Designing a minibinder against the sigma factor YlaC

A tryptophan sits on one of the target's helices, with a valine and a phenylalanine about a turn away and charged side chains on either side. This mix of greasy and polar surface belongs to YlaC, an RNA polymerase sigma factor from Corynebacterium, and it is where our 64-residue minibinder sits. Every structure and effect described here comes from computational prediction rather than measurement, so real binding may differ.

The target sequence, which may be one domain of the protein: MSTPSADDQRQFTLTYNETYTKVLAYLRRRSDADTAADLTAEVFVRAWRSREALWDAKHELAWLYGVARNVLLEFYRQRDHDQQGISALEGGASTQRTGGLPQVEHAAPDVTASVDSALDISRTLTSLTRSDQELLTLHAWEGLDAPQIAEVLGIAPGTARVHLHRARSRLAGALAGTPQTHYGSKATR

The starting binder: SSEERRELIRQAVELLMSLVEEGKSAAEIRRRVREFVEENGIEVSEVRAYLYQKGDPFYYLLPP

Predicted structure:
Amino acid sequence: MSTPSADDQRQFTLTYNETYTKVLAYLRRRSDADTAADLTAEVFVRAWRSREALWDAKHELAWLYGVARNVLLEFYRQRDHDQQGISALEGGASTQRTGGLPQVEHAAPDVTASVDSALDISRTLTSLTRSDQELLTLHAWEGLDAPQIAEVLGIAPGTARVHLHRARSRLAGALAGTPQTHYGSKATR
Amino acid sequence: SSEERRELIRQAVELLMSLVEEGKSAAEIRRRVREFVEENGIEVSEVRAYLYQKGDPFYYLLPP
């Protein structure tokens, strides 16, 4: 307790308590619950080591999302390497994926509700480039503005603003090309 | 005894903190701490509980 870093631990604990759930949610949306828990731990180990940069950041949460993004990219790169050498279906070494939690719980069957609008939006989003998808989801799901997105992605704020604007326009255009789009309905008149 | 067990738990925490400061990954920290507790006849849950009781945020590094 009486280490030279006691004040640092108190300050870091406050940051952790304010940001943990958001970082976990960011990772869970882009992976799964077990993976997200593991990667969140890695994010905060890195954040502790770089805590001076964290506390100097203009947007602490965006800085943490930047770390989380790097950790996530590393995770997928390593997983791709492992799958090249080993069948993923045979991966008993894959800890969280061995069916840990859920049995399946299907799912009260939804016999007919195709949720066509939700599927159309989801298909439209996934039809865009991965760069566009990242910009749009950082904005829509994490609620970030262009300067914060710039910090997450390590790009200039002006670049983030232009790319986000274009990504939003491409999404709107793609939605207008689908039946019953909200943009299409308004834009035609 | 219980004093010896508490000292081993404290040593596990010191190992954890040194690995954090050395720049080891969360996965490597967990592995090294797990190896230490197994070799010394204590449980990971005891180390995690010690950290949690002290309000130490690093309890999140260890599985429940």
């Amino acid at each position: 307790m009486s280490t030279p870093s006691a004040d640092d631990q108190r300050q870091f604990t406050l940051t952790y308590n304010e940001t943990y759930t958001k970082v976990l949610a960011y990772l869970r949306r882009r992976s799964d619950a077990d993976t997200a828990a593991d990667l969140t731990a890695e994010v905060f180990v890195r954040a502790w080591r770089s805590r001076e940069a964290l506390w100097d950041a203009k947007h602490e949460l965006a800085w943490l999302y930047g770390v989380a993004r790097n950790v996530l990219l590393e995770f997928y790169r390593q997983r791709d390497h492992d799958q090249q050498g080993i069948s993923a279906l045979e991966g008993g070494a894959s800890t969280q994926r061995t069916g840990g939690l859920p049995q399946v719980e299907h799912a009260a069957p939804d016999v007919t509700a195709s949720v066509d609008s939700a599927l159309d939006i989801s298909r439209t989003l996934t039809s865009l480039t991965r760069s566009d998808q990242e910009l749009l989801t950082l904005h829509a799901w994490e609620g970030l503005d262009a300067p914060q997105i710039a910090e997450v992605l390590g790009i200039a704020p002006g670049t983030a603003r232009v790319h986000l604007h274009r990504a939003r326009s491409r999404l709107a255009g793609a939605l207008a090309g689908t039946p019953q789009t909200h943009y299409g309905s308004k834009a035609t008149r | 005894s219980s004093e010896e067990r508490r000292e081993l738990i404290r040593q596990a925490v010191e190992l954890l903190m040194s690995l954090v400061e050395e720049g080891k990954s969360a996965a490597e920290i967990r592995r090294r701490v797990r190896e230490f507790v197994e070799e010394n006849g204590i449980e990971v849950s005891e180390v995690r509980a010690y950290l949690y009781q002290k309000g130490d945020p690093f309890y999140y590094l260890l599985p429940p």

That tryptophan is the target's Trp48. At the start, the binder's fourth helix lays Pro57, Phe58, Tyr60 and Leu61 across the patch formed by Trp48, Phe12, Tyr16, Ala41, Phe44 and Val45. From the binder's second helix, Ala26 rests against the target's Ala41 and Glu42, Ile29 meets Val45, and Arg30 forms a salt bridge with Asp38. The backbones of binder Val20 and Lys24 hydrogen-bond to the target's Arg49, and binder Glu21 hydrogen-bonds to Trp48.

Each trial makes one or two substitutions in the template, meaning the best design so far, and is judged against it. All substitutions are in the binder.

Trial 1. We begin with p.Pro63Met, and predicted binding improves. Position 63 lies in the binder's tail, where neither proline nor methionine keeps a steady contact with the target. Methionine frees a backbone that proline constrains, but the contacts do not explain the gain. Met63 joins the template.

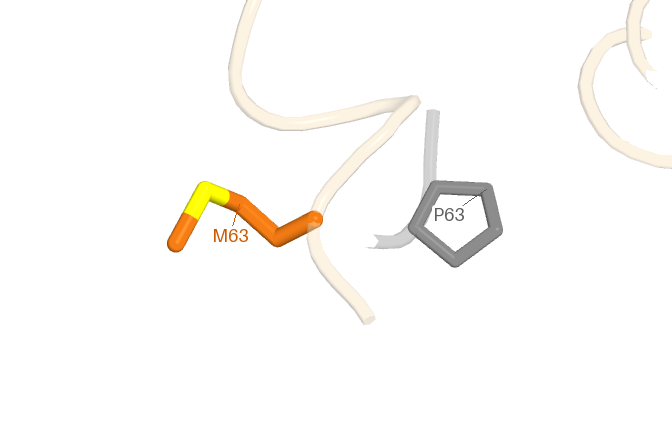
A close-up of p.Pro63Met, with the old side chain in gray and the new one in orange; target residues, blue in these close-ups, are too distant to appear here. In every panel, a dashed line is a polar contact in that particular model; the text counts only contacts that most of the models share.

Trial 2. p.Tyr59Gln: no real change in predicted binding. Tyr59, on the fourth helix, only grazes the target's Tyr16, and glutamine has no lasting contact at all. The ring seems to contribute little, even with an aromatic neighbor across the interface. The template keeps Tyr59.

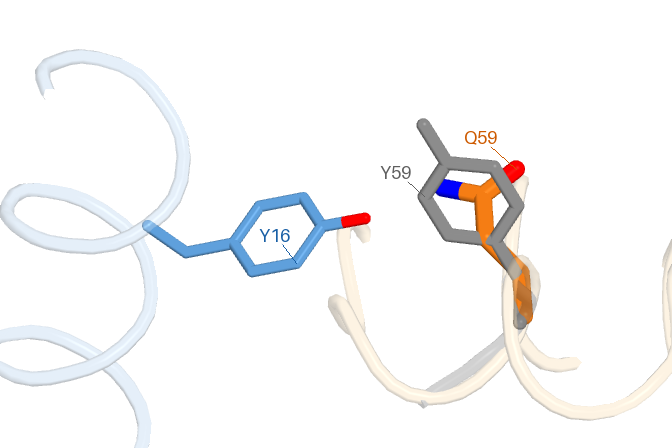
The p.Tyr59Gln substitution beside the target's Tyr16.

Trial 3. Carrying p.Ala26Glu + p.Pro57Phe, the binder is predicted to hold the target far more weakly than the template does. It can no longer be placed with confidence, so there are no new contacts to read. In the template, Ala26 nestles against the target's Ala41 and Glu42, with a backbone hydrogen bond to the latter, while Pro57 rests on Phe12. Glutamate would bring bulk and negative charge next to Glu42, and phenylalanine needs much more room than proline. Either could be responsible, and neither is kept.

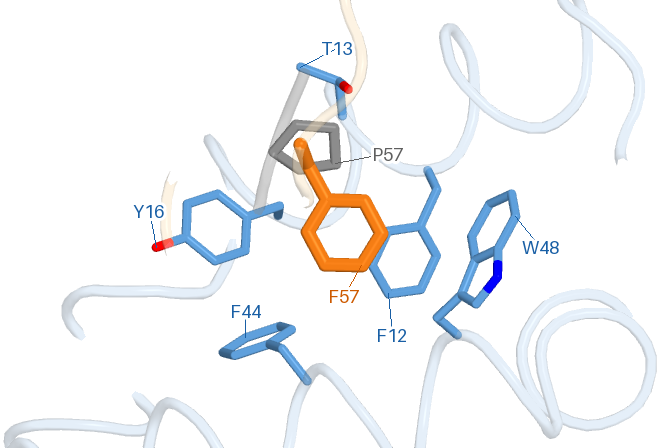
The p.Pro57Phe substitution with the target's Phe12, Thr13, Tyr16, Phe44 and Trp48.

Trial 4. The modeled complex suggests that p.Phe58Met + p.Tyr60Phe greatly tightens binding. Phe58 lay against the target's Val45 and Trp48, whereas Met58 leans on Trp48 alone. Phe60 gives up the tyrosine's hydrogen bond to the Val45 backbone but packs against that valine, while keeping Tyr16, Ala41 and Phe44. Elsewhere in the binder, Pro57 gains contact with Trp48 and Glu21 loses its hydrogen bond to it.

A plausible reading is that a flexible methionine and a ring without a hydroxyl let the helix settle more comfortably on a largely nonpolar patch. The credit cannot be divided between them, and both enter the template.

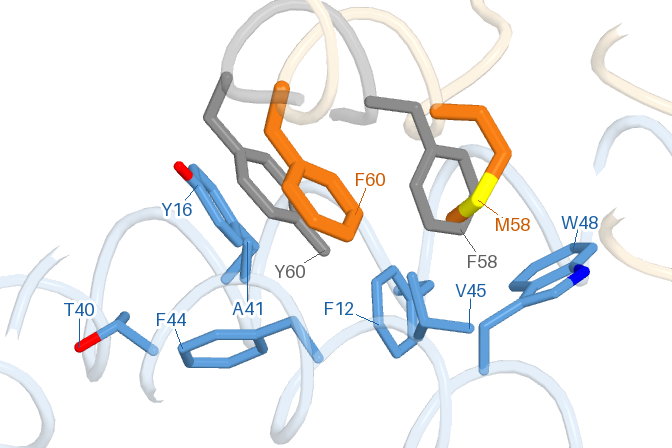
The p.Phe58Met + p.Tyr60Phe pair among target residues including Phe12, Tyr16, Ala41, Phe44, Val45 and Trp48.

Trial 5. Looking at p.Asp56Gly + p.Met58Val, the predicted verdict on binding is unfavorable. Asp56, in the loop just before the fourth helix, brushes the target's Gln9, and glycine brushes Gln9 and Thr13. Val58 still meets Trp48, so the contacts change little. Valine is shorter than methionine and less suited to a helix, and glycine may loosen the loop, but the pair does not separate these possibilities. The template stands.

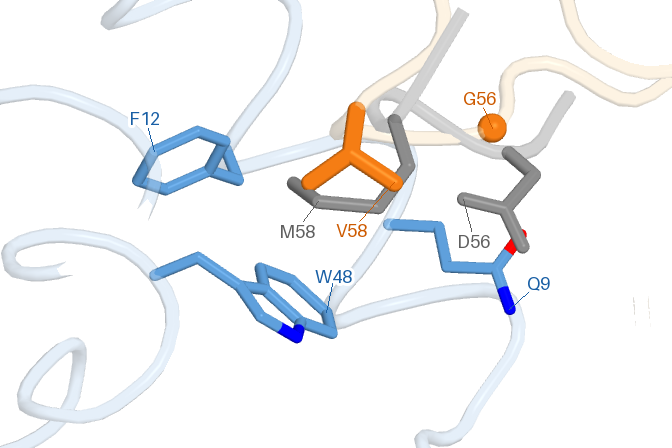
The p.Asp56Gly + p.Met58Val pair near the target's Gln9, Phe12 and Trp48.

Trial 6. Next comes p.Asp56Leu on its own, and predicted binding worsens. Leucine makes the same glancing contact with the target's Gln9 as aspartate, so the explanation may lie within the binder. A short polar side chain just before a helix often caps it by accepting hydrogen bonds from the backbone, which neither leucine nor the earlier glycine can do. Asp56 stays.

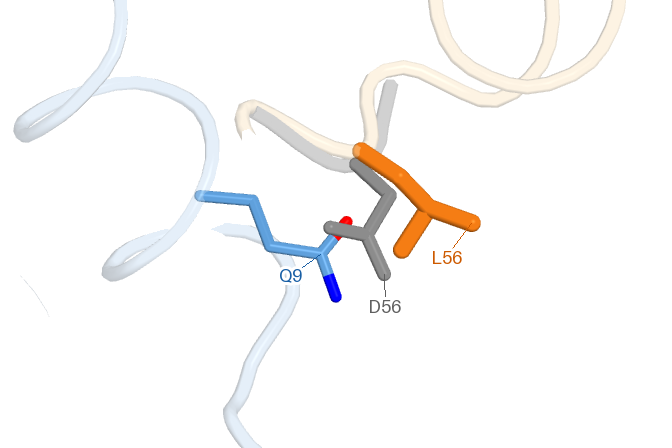
The p.Asp56Leu substitution next to the target's Gln9.

Trial 7. p.Glu14Lys + p.Ala26Arg: a much worse binder in the prediction, with no reliable placement on the target. Glu14, on the first helix, has no steady contact to lose, whereas Ala26 sits right against the target's Ala41 and Glu42. Arginine might seem a good partner for that glutamate, yet designs with either charge at 26 have now fared badly. Size is the likelier problem, though an effect of Lys14 cannot be excluded. Both are dropped.

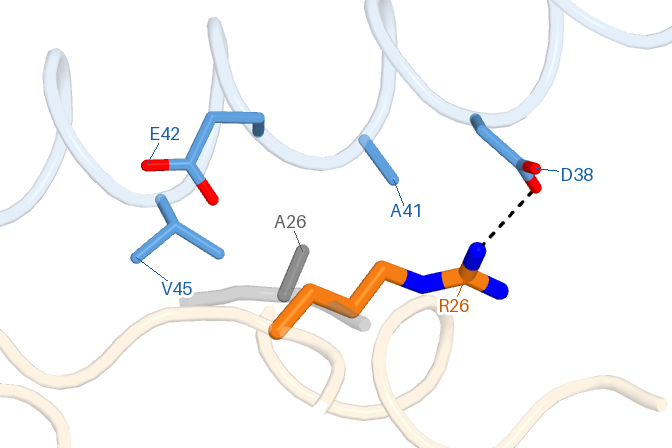
The p.Ala26Arg substitution with the target's Asp38, Ala41, Glu42 and Val45.

Trial 8. With p.Ser25Glu, the binder's modeled interaction is far weaker than the template's. Ser25, in the loop leading into the second helix, only skims the target's Glu42, while the longer glutamate presses against it. That extra contact brings like charges together, which probably costs more than it gains. Serine is also a good helix-capping residue, so its loss may matter too. The template keeps it.

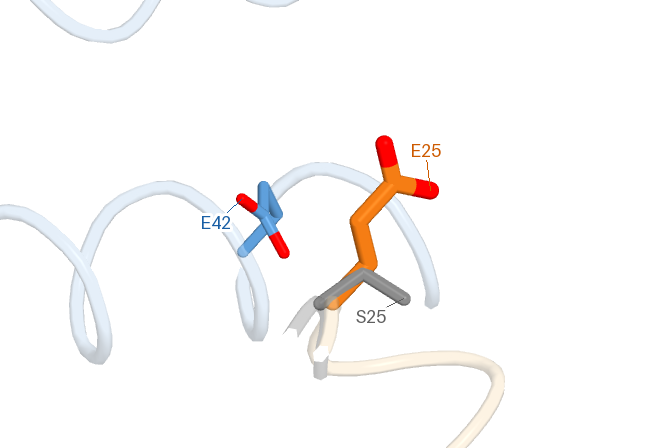
The p.Ser25Glu substitution beside the target's Glu42.

Trial 9. The model suggests that p.Gly23Val + p.Tyr59Phe loosens binding a great deal. Yet both positions gain contact: Val23 packs against the target's Arg49, which glycine merely approached, and Phe59 settles on Tyr16, where the template's tyrosine just grazes Asn17. These contacts do not account for the loss. Since position 59 tolerated glutamine, suspicion falls on the loop at 23, where glycine may adopt a backbone shape that valine resists, but no variant tests this alone. Neither substitution is kept.

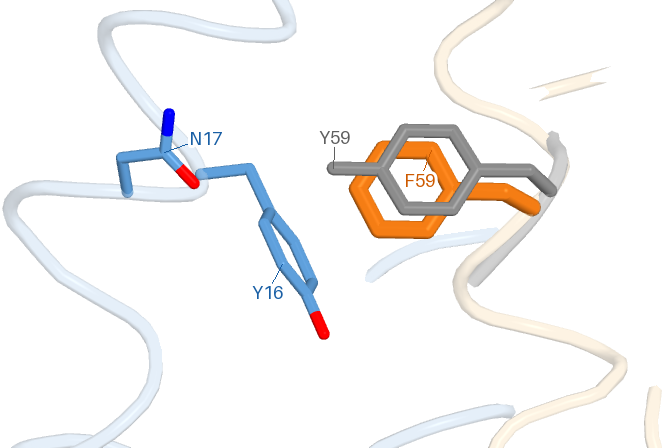
The p.Tyr59Phe substitution with the target's Tyr16 and Asn17.

Trial 10. For p.Ser25Asn + p.Met58His, the computed verdict on binding is unfavorable. Asn25 stays in light contact with the target's Glu42, as serine did. His58 keeps the packing against Trp48 and adds a hydrogen bond to it. Meanwhile binder Tyr59 comes to rest on Tyr16, and Phe60 loses contact with Ala41. The polar ring may shift the fourth helix out of its preferred seat, although Asn25 could share the blame. The template is unchanged.

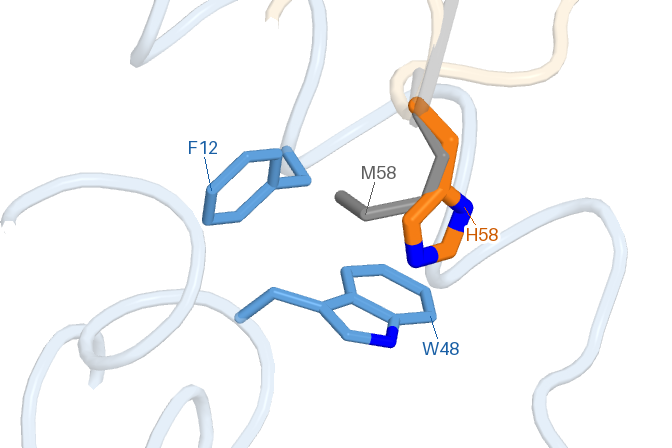
The p.Met58His substitution near the target's Phe12 and Trp48.

Trial 11. Here the substitutions are p.Met17Ile + p.Ala26Val, and predicted binding worsens sharply. No trustworthy complex emerges. Met17, on the first helix, has only a passing contact with the target's Pro4, so the closely packed Ala26 is again the natural suspect. Valine carries no charge, but its branched side chain may already be too wide beside Ala41 and Glu42. Both are discarded.

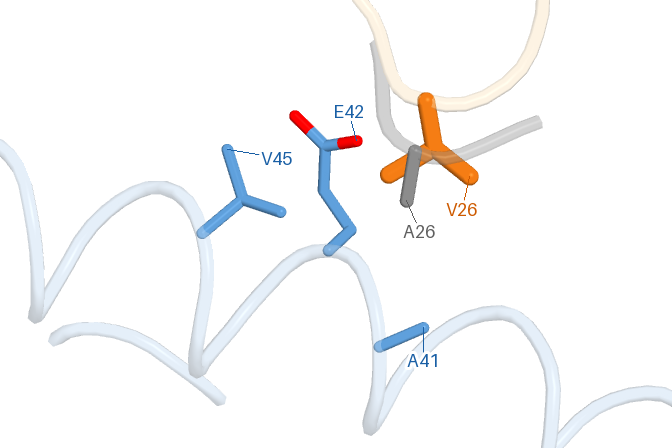
The p.Ala26Val substitution with the target's Ala41, Glu42 and Val45.

Trial 12. p.Ala26Ile: a far worse predicted binder. Again the binding position becomes uncertain, and this time there is no second substitution to blame. Glutamate, arginine, valine and isoleucine differ in chemistry, but all are larger than alanine. The simplest inference is that the binder must come very close to the target here, near enough for its backbone to hydrogen-bond to Glu42, leaving room for little more than a methyl group. Ala26 stays.

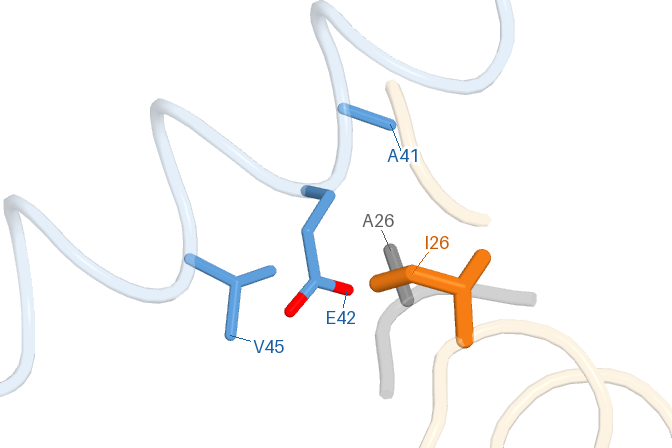
The p.Ala26Ile substitution with the target's Ala41, Glu42 and Val45.

Trial 13. Carrying p.Ile29Glu + p.Pro57Thr, the binder is expected to interact much more weakly than the template, and it finds no dependable position on the target. In the template, Ile29 on the second helix lightly touches the target's Val45 and Arg49, while Pro57 fits against Gln9, Phe12 and Trp48. Glutamate puts a charge beside a nonpolar valine, and threonine replaces a compact ring with a polar branch. Either might disrupt the fit, and neither is carried forward.

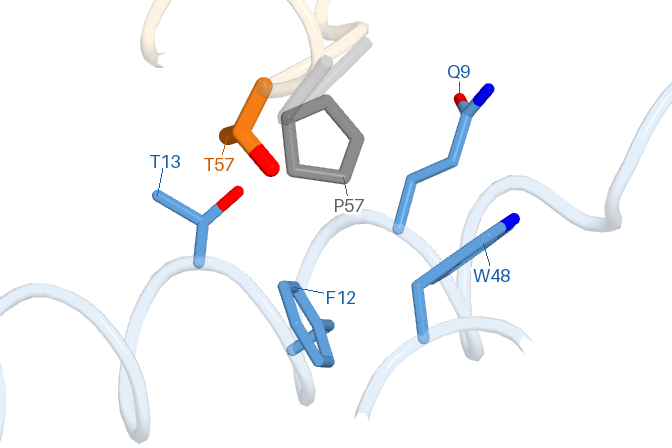
The p.Pro57Thr substitution, with the variant overlaid on the template's pose, beside the target's Gln9, Phe12, Thr13 and Trp48.

Trial 14. The prediction suggests that p.Pro57Gln greatly loosens binding. This single substitution is enough to leave the binder without a well-defined position. Proline suits the first turn of a helix, and its ring stacks well against aromatic side chains such as the target's Phe12 and Trp48. Glutamine, like the earlier threonine and phenylalanine, probably cannot supply that combination of rigidity and compact shape. Pro57 remains.

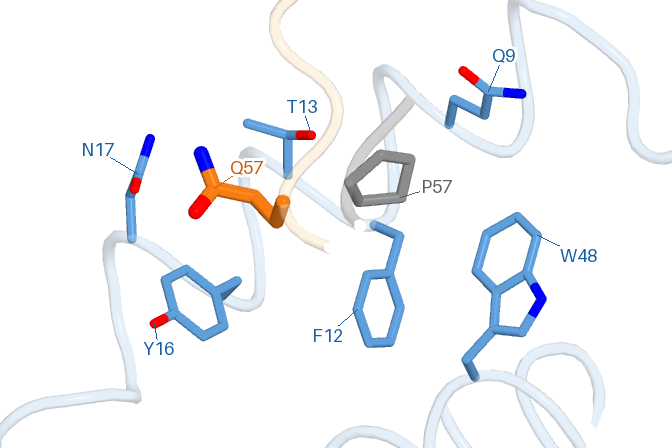
The p.Pro57Gln substitution among the target's Gln9, Phe12, Thr13, Tyr16, Asn17 and Trp48.

Trial 15. Looking at p.Val37Ala + p.Asp56Asn, the predicted verdict on binding is favorable. Position 37, on the second helix, has no steady target contact before or after, and Asn56 brushes the target's Gln9 just as aspartate did. The visible gain is elsewhere, as binder Val20 now packs against Val45. Alanine favors a helix and may let the binder adjust internally, while asparagine, unlike leucine or glycine, keeps a short polar side chain capable of capping. Which one helps is unresolved, and both join the template.

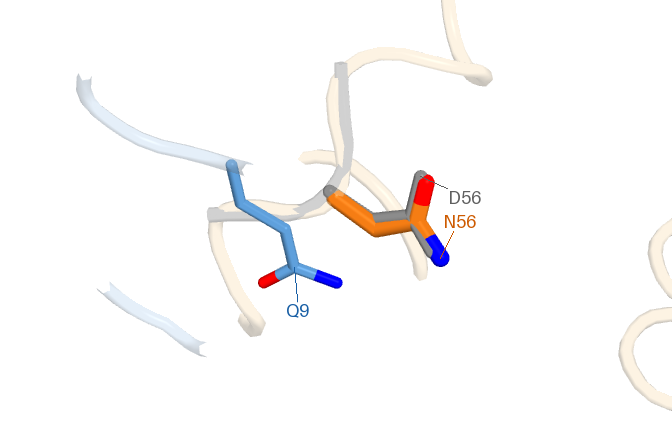
The p.Asp56Asn substitution next to the target's Gln9.

Trial 16. We turn to p.Glu21Gln + p.Leu61Tyr, and predicted binding worsens greatly. The model cannot say reliably where this variant sits. In the template, Glu21 on the first helix only skims the target's Met1 and Ser2, whereas Leu61 packs against Val45. A large, hydroxyl-bearing ring in that spot seems more disruptive than exchanging an acid for its amide at the edge, though the two are not tested apart. Both are left behind.

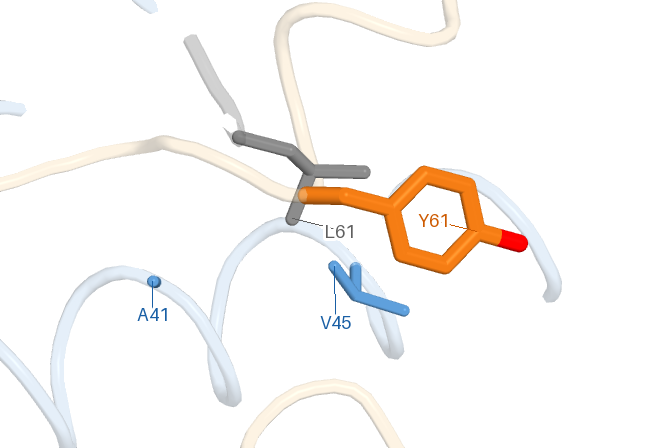
The p.Leu61Tyr substitution with the target's Ala41 and Val45.

Trial 17. p.Glu21Arg + p.Phe60Leu: about the same predicted binding. Arg21 loses the faint contact with the target's Met1 and Ser2. Leu60 keeps Tyr16 and Phe44 but no longer reaches Ala41 or Val45. Unless the two effects cancel, position 21 tolerates even a charge reversal, which adds to the suspicion of Tyr61 in the previous trial, and position 60 can manage with a nonaromatic hydrophobe. The template stays as it is.

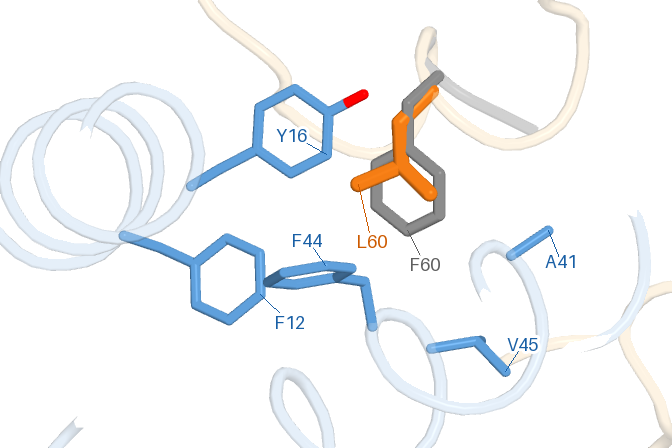
The p.Phe60Leu substitution among the target's Phe12, Tyr16, Ala41, Phe44 and Val45.

The best design is the template from trial 15, carrying p.Val37Ala + p.Asp56Asn + p.Phe58Met + p.Tyr60Phe + p.Pro63Met. It is predicted to bind far better than the starting design, with a confidently modeled interface.

Its sequence: SSEERRELIRQAVELLMSLVEEGKSAAEIRRRVREFAEENGIEVSEVRAYLYQKGNPMYFLLMP

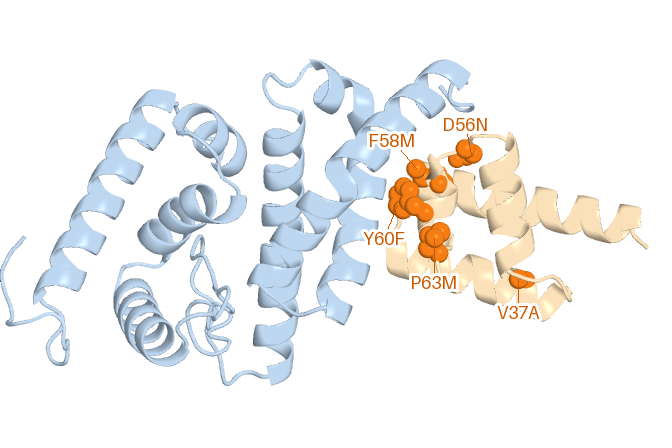
The whole final complex, with the target in pale blue, the binder in pale orange and the side chains that differ from the start as orange spheres.

So what does YlaC want from a binder? The predictions favor a close nonpolar fit from the fourth helix: proline at 57 against the target's Gln9, Phe12 and Trp48, methionine at 58 on Trp48, and leucine at 61 on Val45. At 60 they favor phenylalanine across Tyr16, Ala41, Phe44 and Val45, with leucine a possible alternative. They also favor tiny Ala26 against the target's Ala41 and Glu42. The remaining anchors, never substituted here, are the binder's Arg30 paired with Asp38, Val20 on Val45, and the backbone hydrogen bonds from Val20 and Lys24 to Arg49.

In the binder's loops, the predictions favor a short polar residue at 56, serine at 25 and, less certainly, glycine at 23. They argue against enlarging Ala26, replacing Pro57, or placing a glutamate at 25 beside the target's Glu42. More tentatively, because the evidence comes from paired substitutions, they discourage valine or histidine at 58, a charge at 29 and tyrosine at 61. On this surface, the models appear to reward a snug fit more than an extra contact or hydrogen bond.